# Reading a nanobody interface on RusA

The nanobody in this tutorial covers a patch of the crossover junction endodeoxyribonuclease RusA where two helices run out into loops. The helices present mostly hydrophobic side chains, and the loops offer backbone groups and several charges.

Target sequence: MSKLKLGEELINLTEFFMAMEPPTVTHQEHKVTIVNGRPVFYDPPELKAAKEKLIGNLYKYRIMEPYRTGVRLITKWCFPKKEHKDGEYRITKPDTDNLQKMLKDCMTLVGFWKDDALVASEITEKFWAKTPGIYIRIEEL

Starting nanobody: QVQLVESGGGLVQAEGSLRLSCLVSGDGFKSGQLGWYRQAPGKQREFVARITSIGLTYYADSVRGRFTISKDNSKKTLYLQMGSLQPEDTAVYYCRLISDDDYWGQGTQVTVSS

Structure prediction before any mutation:
């Protein structure tokens, strides 16, 4: 956890870029099976693998003290650009809300905060990019 | 009502080993995050190690490679295996549970003689 001093006040700031191909599989792809005659929702193998990949990358940027107060979460999802221009907004699936839900679940499991309810402010964008990855910035409010 | 009770502290020679335990009663052990902190005389309490609900571990640089944090969900017990102990490891060690709130134990004294 980095601290930035502005005058007499310390501001906790976490900021990093995870160089990786961002997942395109999200929670909308939950599957249903029958256990003891009842429907049970489960993560398909692709979604489980995506979460494990996110957790592994997030762990590299782990913080020693989890956030316990309100935070602003700023994310930029940078997908491999292919034929698109570097920095062009991605306006196709996956949806930003599904991406954010998956990311916040994984960040909670890694221990960035005690509970993702603390994310009171959320700004997210998704792009086509030459350098694929996920930019993450956490600011204490 | 959550309570944390540390045990396993004591006097040990340099290069020795100790195992601390923290028994947690009440809710939050399995789903929460657990940690060890220490406070030497005249110093601020400092982070030692943390383990998340899924078993990911974090260590202060000063103890990495020498200390191992672990937990047993069935016994609701947090552990700190301390090896290659040095006099600068002398401190009161505190157990912490991070869940719906922050919970702290009363601490256990570890003294490392030269």
């Amino acid at each position: 956890m980095s601290k930035l001093k502005l005058g007499e006040e310390l501001i906790n700031l976490t900021e990093f870029f995870m160089a990786m191909e961002p997942p395109t599989v999200t929670h909308q792809e939950h599957k249903v099976t029958i256990v003891n005659g009842r429907p049970v929702f489960y993560d398909p193998p692709e979604l489980k693998a995506a979460k494990e990949k996110l957790i592994g990358n997030l762990y590299k940027y782990r913080i020693m003290e989890p956030y316990r107060t309100g935070v602003r979460l700023i994310t930029k999802w940078c997908f491999p650009k292919k034929e698109h221009k570097d920095g062009e907004y991605r306006i196709t699936k996956p949806d930003t809300d599904n991406l954010q839900k998956m990311l916040k679940d994984c960040m909670t499991l890694v221990g960035f905060w005690k509970d993702d309810a603390l994310v009171a402010s959320e700004i997210t964008e998704k792009f086509w990019a030459k350098t694929p990855g996920i930019y993450i910035r956490i600011e204490e409010l | 009502q959550v309570q944390l009770v540390e045990s396993g502290g004591g006097l040990v020679q340099a290069e020795g080993s100790l195992r601390l335990s923290c028994l947690v009663s009440g809710d939050g052990f399995k789903s929460g995050q657990l940690g060890w902190y220490r406070q030497a005389p005249g110093k601020q309490r400092e982070f030692v190690a943390r383990i998340t609900s899924i078993g990911l571990t974090y260590y202060a640089d000063s103890v990495r490679g020498r200390f191992t944090i672990s937990k047993d969900n069935s016994k609701k017990t947090l552990y700190l295996q301390m090896g290659s102990l040095q006099p600068e490891d002398t401190a009161v060690y505190y157990c912490r549970l991070i869940s719906d709130d922050d919970y702290w134990g009363q601490g256990t004294q570890v003294t490392v003689s030269s």

All structures and outcomes here are computed by a structural model, so they are plausible predictions that no measurement has verified.

Numbering runs sequentially along each chain, without an antibody numbering scheme. Residues belong to the nanobody unless marked as the target's. Each design is built on, and compared with, the best so far, called the template.

## Arginine 50 to lysine, leucine 56 to arginine, aspartate 100 to asparagine

Problem: In CDR2, Arg50 hydrogen-bonds to the backbone of target Ile63, Met64 and Gly111, and Leu56 rests against target Tyr59 and Val110. In CDR3, Asp100's backbone bonds to target Lys114. What do these changes do?

Solution: Predicted affinity falls sharply, with no reliable pose. Lysine offers fewer hydrogen-bond donors, and arginine brings charge to a hydrophobic spot; either could contribute.

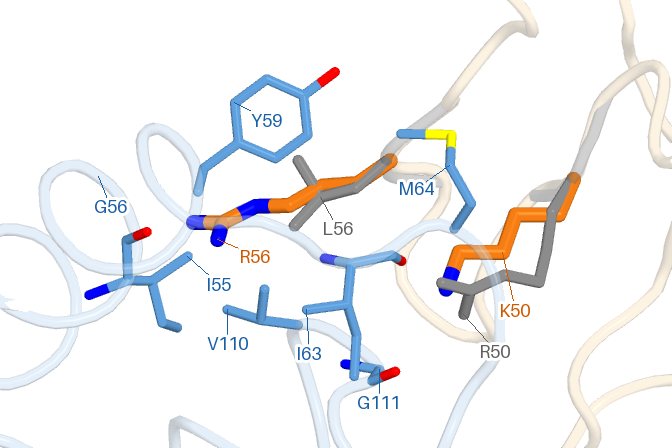
Arginine 50 to lysine and leucine 56 to arginine, overlaid on the template's pose near target Tyr59, Met64 and Val110, with old side chains gray, new ones orange and target residues blue. The close-ups each come from a single predicted structure, whose polar contacts are dashed; the discussion ignores those that don't recur across predictions.

## Serine 53 to asparagine, serine 99 to alanine

Problem: Ser53 in CDR2 grazes target Leu109, and Ser99 in CDR3 grazes target Lys114. Do such light contacts matter?

Solution: The model cannot place this design confidently, and predicted affinity falls steeply. The old contacts do not explain why.

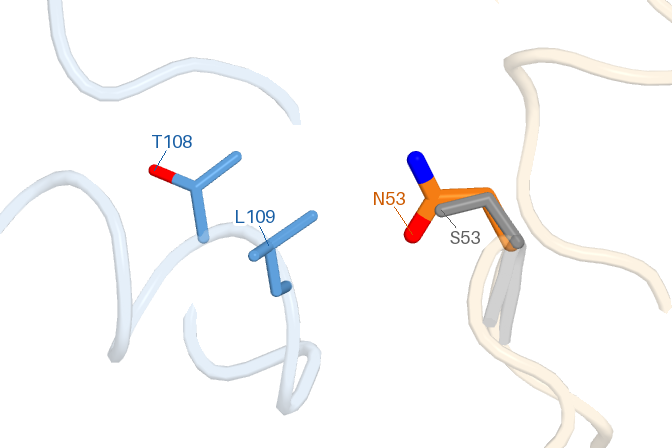
Serine 53 to asparagine, overlaid near target Thr108 and Leu109.

## Tyrosine 58 to arginine, serine 99 to alanine

Problem: Tyr58 in CDR2 lies against target Tyr59, Arg62 and Met64 and hydrogen-bonds to target Val110's backbone. Ser99 skims target Lys114. How does this pair fare?

Solution: Predicted affinity falls, and the pose is uncertain. Trading a ring for a positive charge beside target Arg62 is a plausible cause.

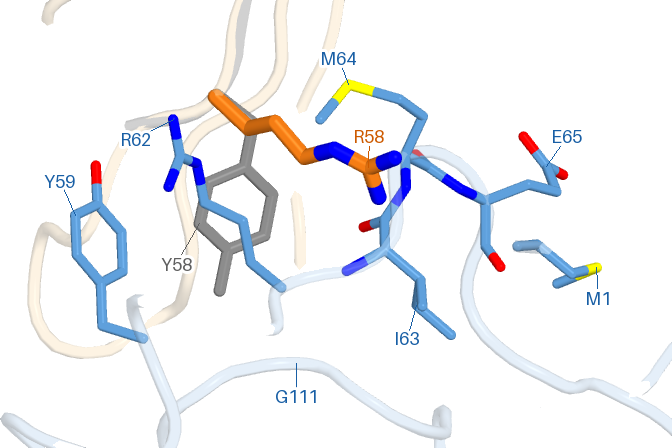
Tyrosine 58 to arginine, overlaid near target Tyr59, Arg62 and Met64.

## Isoleucine 54 to leucine, tyrosine 58 to histidine

Problem: Ile54 in CDR2 nestles against target Ile55 and Leu109, while Tyr58 meets target Tyr59, Arg62, Met64 and Val110. Can related side chains stand in?

Solution: A large fall in predicted affinity follows, without a dependable pose. Leucine branches differently and histidine is smaller and more polar, so either may spoil the fit.

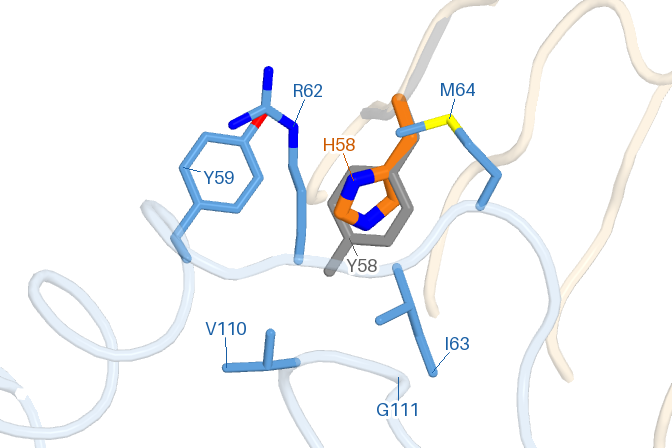
Tyrosine 58 to histidine, overlaid near target Tyr59, Arg62 and Val110.

## Threonine 52 to valine, tyrosine 59 to tryptophan

Problem: In CDR2, Thr52 hydrogen-bonds to target Leu109's backbone, and Tyr59 brushes target Met64. What comes of more hydrophobic replacements?

Solution: Predicted affinity rises, and this design becomes the template. Val52 loses the bond and lightly touches target Leu109, Val110 and Gly111, while Trp59 still brushes target Met64. Valine may suit these nonpolar neighbours, but neither change is tested alone.

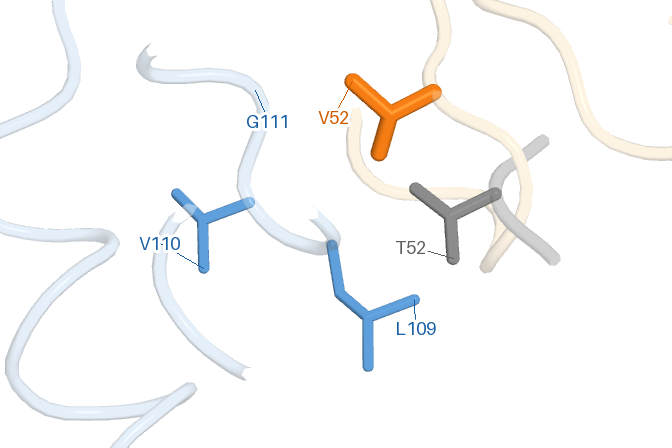
Threonine 52 to valine beside target Leu109, Val110 and Gly111.

## Tyrosine 58 to asparagine, arginine 96 to histidine

Problem: Tyr58 contacts target Tyr59, Arg62 and Val110. Arg96 in CDR3 forms a salt bridge with target Glu65 but sits near the like-charged target Arg68. What happens when both shrink?

Solution: Predicted affinity falls a long way, and no clear pose emerges. Asparagine probably cannot replace the ring's broad contact, though histidine's share is unknown.

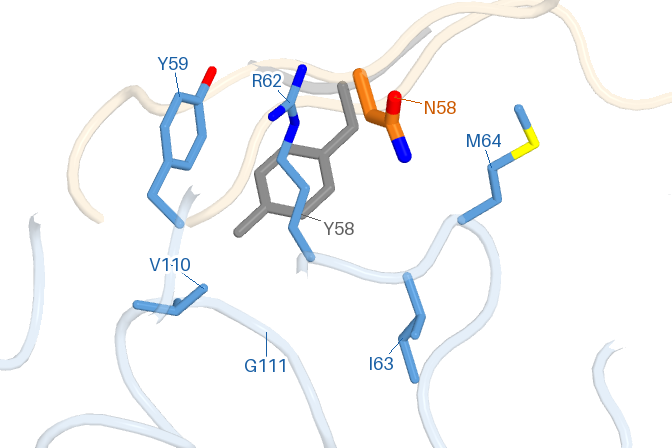
Tyrosine 58 to asparagine near target Tyr59, Arg62 and Val110.

## Arginine 96 to tyrosine, serine 99 to alanine

Problem: Arg96 is attracted by target Glu65 and repelled by target Arg68, and Ser99 grazes target Lys114. Where does the balance lie?

Solution: Predicted affinity rises, giving a new template. Tyr96 only skims target Arg68, and Ala99 keeps its light touch on target Lys114. Relieving the repulsion may outweigh losing the salt bridge.

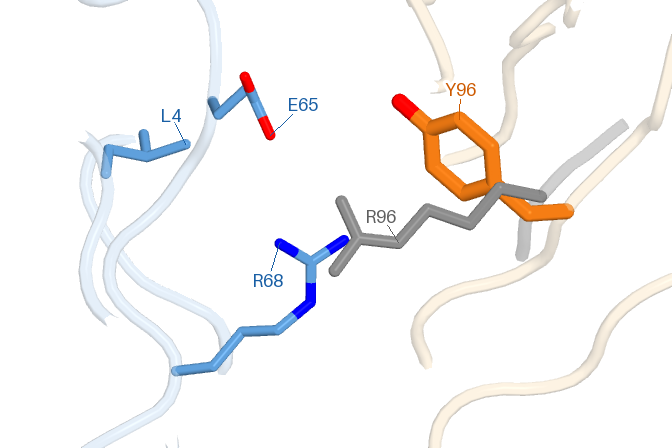
Arginine 96 to tyrosine near target Glu65 and Arg68.

## Tyrosine 58 to phenylalanine, aspartate 102 to glycine

Problem: Tyr58 leans on target Tyr59 and Arg62 and bonds to target Val110's backbone. Asp102 in CDR3 forms a salt bridge with target Arg68. Are the hydroxyl and carboxylate dispensable?

Solution: Removed together, they bring a steep fall in predicted affinity and an unresolved pose. Either lost polar interaction could be responsible.

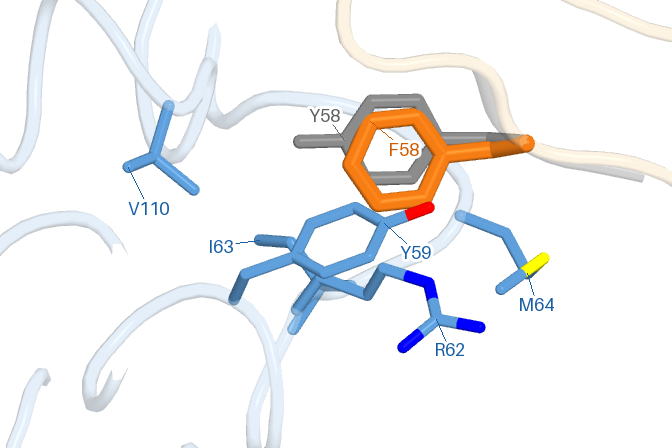
Tyrosine 58 to phenylalanine, overlaid near target Tyr59, Arg62 and Val110.

## Leucine 56 to glycine, tyrosine 96 to leucine

Problem: Leu56 covers target Tyr59 and Val110, and Tyr96 skims target Arg68. What do smaller residues do here?

Solution: Predicted affinity falls. Gly56 retains only a faint contact with target Tyr59, whereas Leu96 skims target Arg68 as before. Lost hydrophobic packing at 56 is the likelier cause.

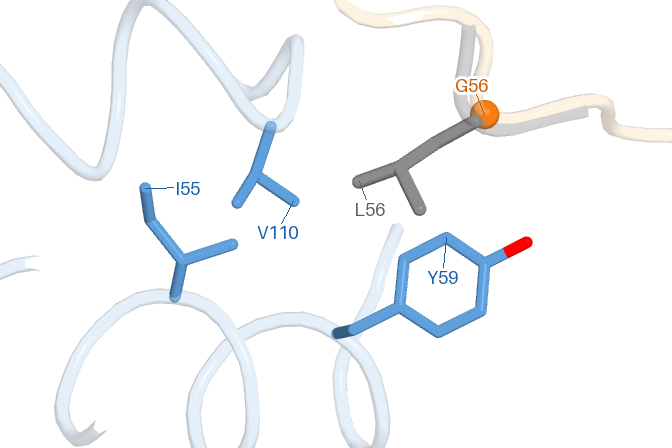
Leucine 56 to glycine near target Tyr59 and Val110.

## Leucine 34 to glycine, tyrosine 96 to arginine

Problem: Leu34 in CDR1 has no lasting target contact, and Tyr96 just reaches target Arg68. What is the combined effect?

Solution: The pose shifts and predicted affinity falls sharply. Arg96 regains both its bridge to target Glu65 and its repulsion from target Arg68. Gly34 makes no steady contact either, but may weaken the nanobody's core.

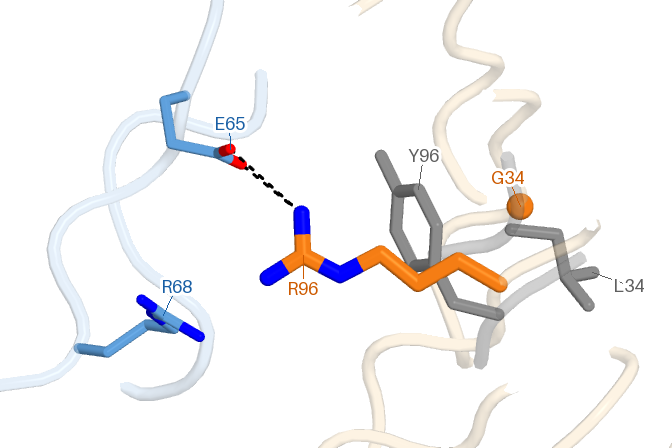
Tyrosine 96 to arginine and leucine 34 to glycine, with target Glu65 and Arg68.

## Serine 53 to glycine, aspartate 102 to alanine

Problem: Ser53 brushes target Leu109, and Asp102 pairs with target Arg68. Can both be trimmed?

Solution: Predicted affinity falls heavily, with no trustworthy pose. Losing the salt bridge is a likely cause, although the earlier design altering Ser53 also fared badly.

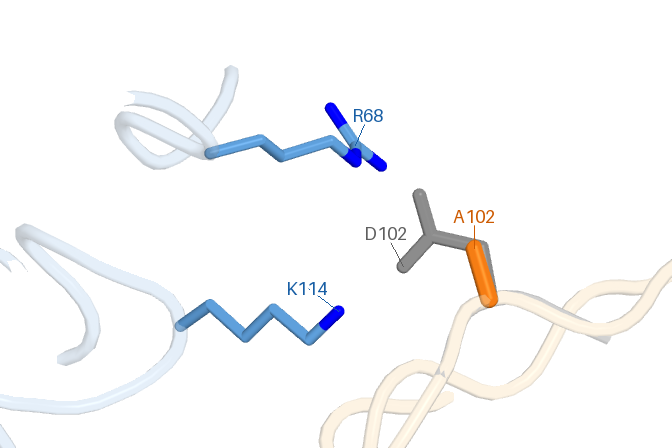
Aspartate 102 to alanine, overlaid near target Arg68 and Lys114.

## Arginine 50 to lysine, alanine 99 to valine, aspartate 101 to serine

Problem: Arg50 bonds to the backbone of target Ile63, Met64 and Gly111 and rests on target Pro66. Ala99 and Asp101 graze target Lys114. How does this trio compare?

Solution: Predicted affinity falls. Lys50 keeps the bonds to target Ile63 and Met64 but misses target Gly111 and Pro66, and neighbouring contacts rearrange. Val99 and Ser101 remain peripheral. Arginine's forked tip probably bridges the two target loops better.

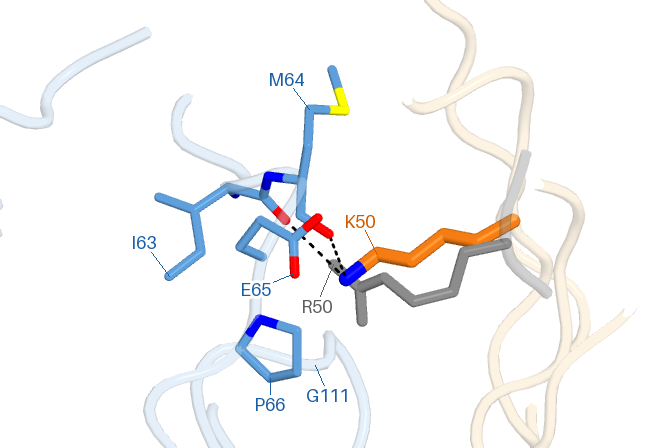
Arginine 50 to lysine near target Ile63, Met64 and Gly111.

## Serine 31 to threonine, tyrosine 58 to phenylalanine, tyrosine 96 to leucine

Problem: Ser31 in CDR1 makes no steady contact. Tyr58 meets target Tyr59, Arg62 and Val110's backbone, and Tyr96 skims target Arg68. Which way does this design go?

Solution: Predicted affinity rises, and the design takes over as template. Phe58 keeps the packing without the hydrogen bond, while Thr31 and Leu96 behave like their predecessors. The contacts do not explain the gain, but the hydroxyl appears dispensable, which points to Asp102 in the earlier Phe58 design.

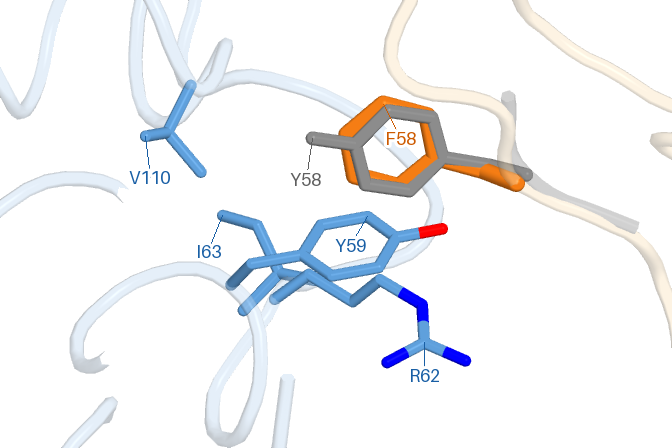
Tyrosine 58 to phenylalanine near target Tyr59, Arg62 and Val110.

## Isoleucine 54 to leucine, leucine 96 to arginine

Problem: Ile54 fits against target Ile55 and Leu109, and Leu96 brushes target Arg68. What follows from an isomer and an added charge?

Solution: The fall in predicted affinity is large. Leu54 keeps the same partners. Arg96 bridges to target Glu65 near target Arg68, while Tyr37, Phe47 and Arg50 stop packing against that glutamate. Repulsion and lost packing may both contribute.

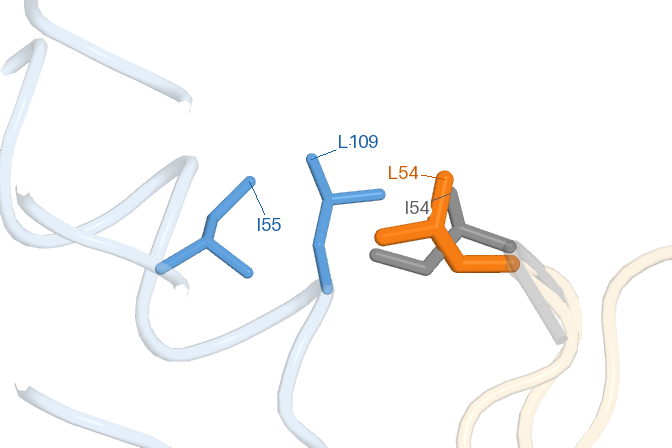
Isoleucine 54 to leucine beside target Ile55 and Leu109.

## Phenylalanine 58 to tyrosine, tryptophan 59 to tyrosine, leucine 96 to arginine

Problem: Phe58 lies on target Tyr59 and Arg62. Trp59 grazes those two and target Met64, and Leu96 grazes target Arg68. How do the starting residues compare?

Solution: Predicted affinity falls, although Tyr58 regains its hydrogen bond and wider packing. Tyr59 grazes only target Met64. Arg96 again bridges to target Glu65, the packing around that glutamate is lost, and Arg64 approaches target Arg62. Crowded positive charges may be the cost.

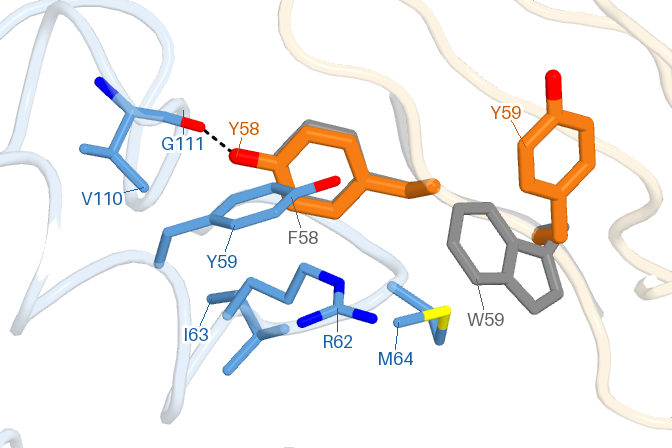
Phenylalanine 58 to tyrosine and tryptophan 59 to tyrosine near target Tyr59, Arg62 and Met64.

## Isoleucine 98 to tyrosine, aspartate 102 to glycine

Problem: Ile98 in CDR3 sits against target Pro66 and Lys114, and Asp102 pairs with target Arg68. What if one grows and the other shrinks?

Solution: No convincing pose remains, and predicted affinity falls steeply. The salt bridge is again a suspect, and tyrosine may be too bulky.

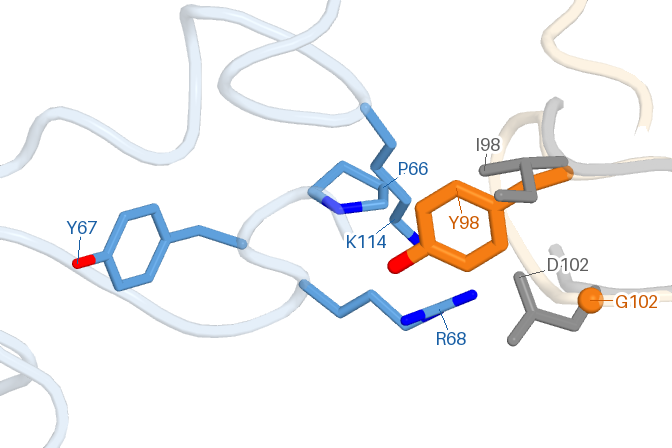
Isoleucine 98 to tyrosine and aspartate 102 to glycine, overlaid near target Pro66, Arg68 and Lys114.

## Arginine 50 to valine, leucine 56 to methionine

Problem: Arg50 bonds to both target loops and rests on target Glu65 and Pro66. Leu56 covers target Tyr59 and Val110. Can nonpolar substitutes serve?

Solution: Predicted affinity falls sharply, leaving the pose in doubt. Valine cannot make arginine's side-chain hydrogen bonds, which probably matters more than the milder change at 56.

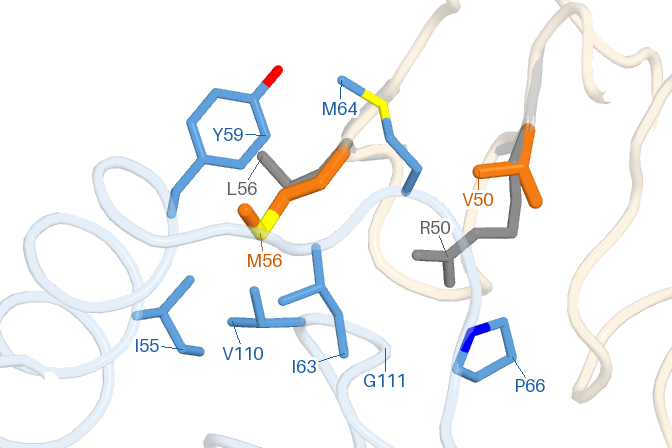
Arginine 50 to valine and leucine 56 to methionine, overlaid near target Tyr59, Met64 and Val110.

## Arginine 50 to serine, threonine 57 to asparagine, aspartate 100 to arginine

Problem: Arg50 links the target loops, while the backbones of Thr57 and Asp100 bond to target Tyr59 and Lys114 respectively. What do other polar residues achieve?

Solution: They produce a large fall in predicted affinity and no settled pose. Serine is probably too short to link the loops, and Arg100 may repel target Lys114.

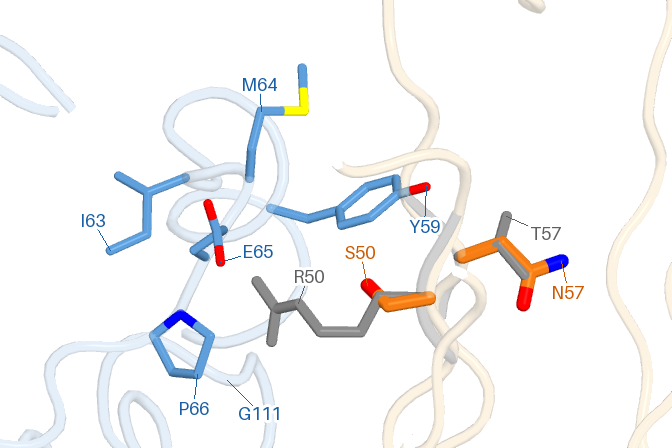
Arginine 50 to serine and threonine 57 to asparagine, overlaid near target Tyr59, Met64 and Gly111.

## The resulting nanobody

The best design carries serine 31 to threonine, threonine 52 to valine, tyrosine 58 to phenylalanine, tyrosine 59 to tryptophan, arginine 96 to leucine and serine 99 to alanine. Its predicted affinity is far above that of the start, with moderate confidence in the modelled interface.

Final sequence: QVQLVESGGGLVQAEGSLRLSCLVSGDGFKTGQLGWYRQAPGKQREFVARIVSIGLTFWADSVRGRFTISKDNSKKTLYLQMGSLQPEDTAVYYCLLIADDDYWGQGTQVTVSS

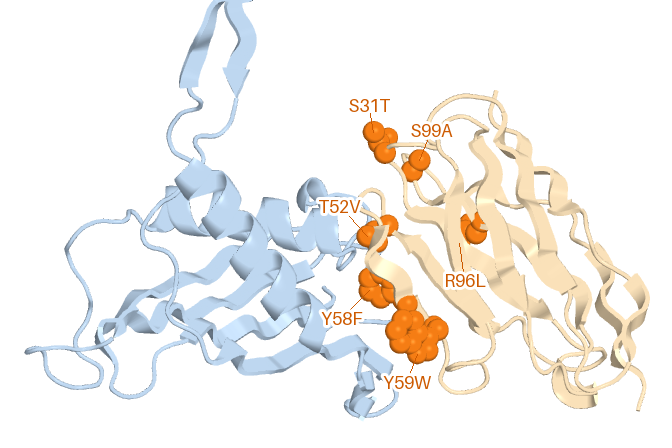
The final complex, with the target pale blue, the nanobody pale orange and side chains that differ from the start as orange spheres.

## What this target wants

Since changes always came in groups, each preference is an inference. The predictions favor arginine at 50, bonding to the backbone of both target loops, and aspartate at 102, paired with target Arg68. Against the helices they favor hydrophobic residues: Ile54, Leu56 and a phenylalanine or tyrosine ring at 58, with Val52 and Trp59 nearby.

Ile98 supplies packing against target Pro66 and Lys114, and the backbones at 57 and 100 add hydrogen bonds. Gln33, bonded to target Trp113's backbone, and framework Tyr37 and Phe47, around target Met64 and Glu65, complete the interface but were never varied.

At 96, the predictions favor uncharged leucine or tyrosine over arginine, even at the price of a salt bridge. They argue against shortening Arg50, removing the acid at 102, stripping away Leu56, or placing positive charge beside the target's Arg62 and Arg68.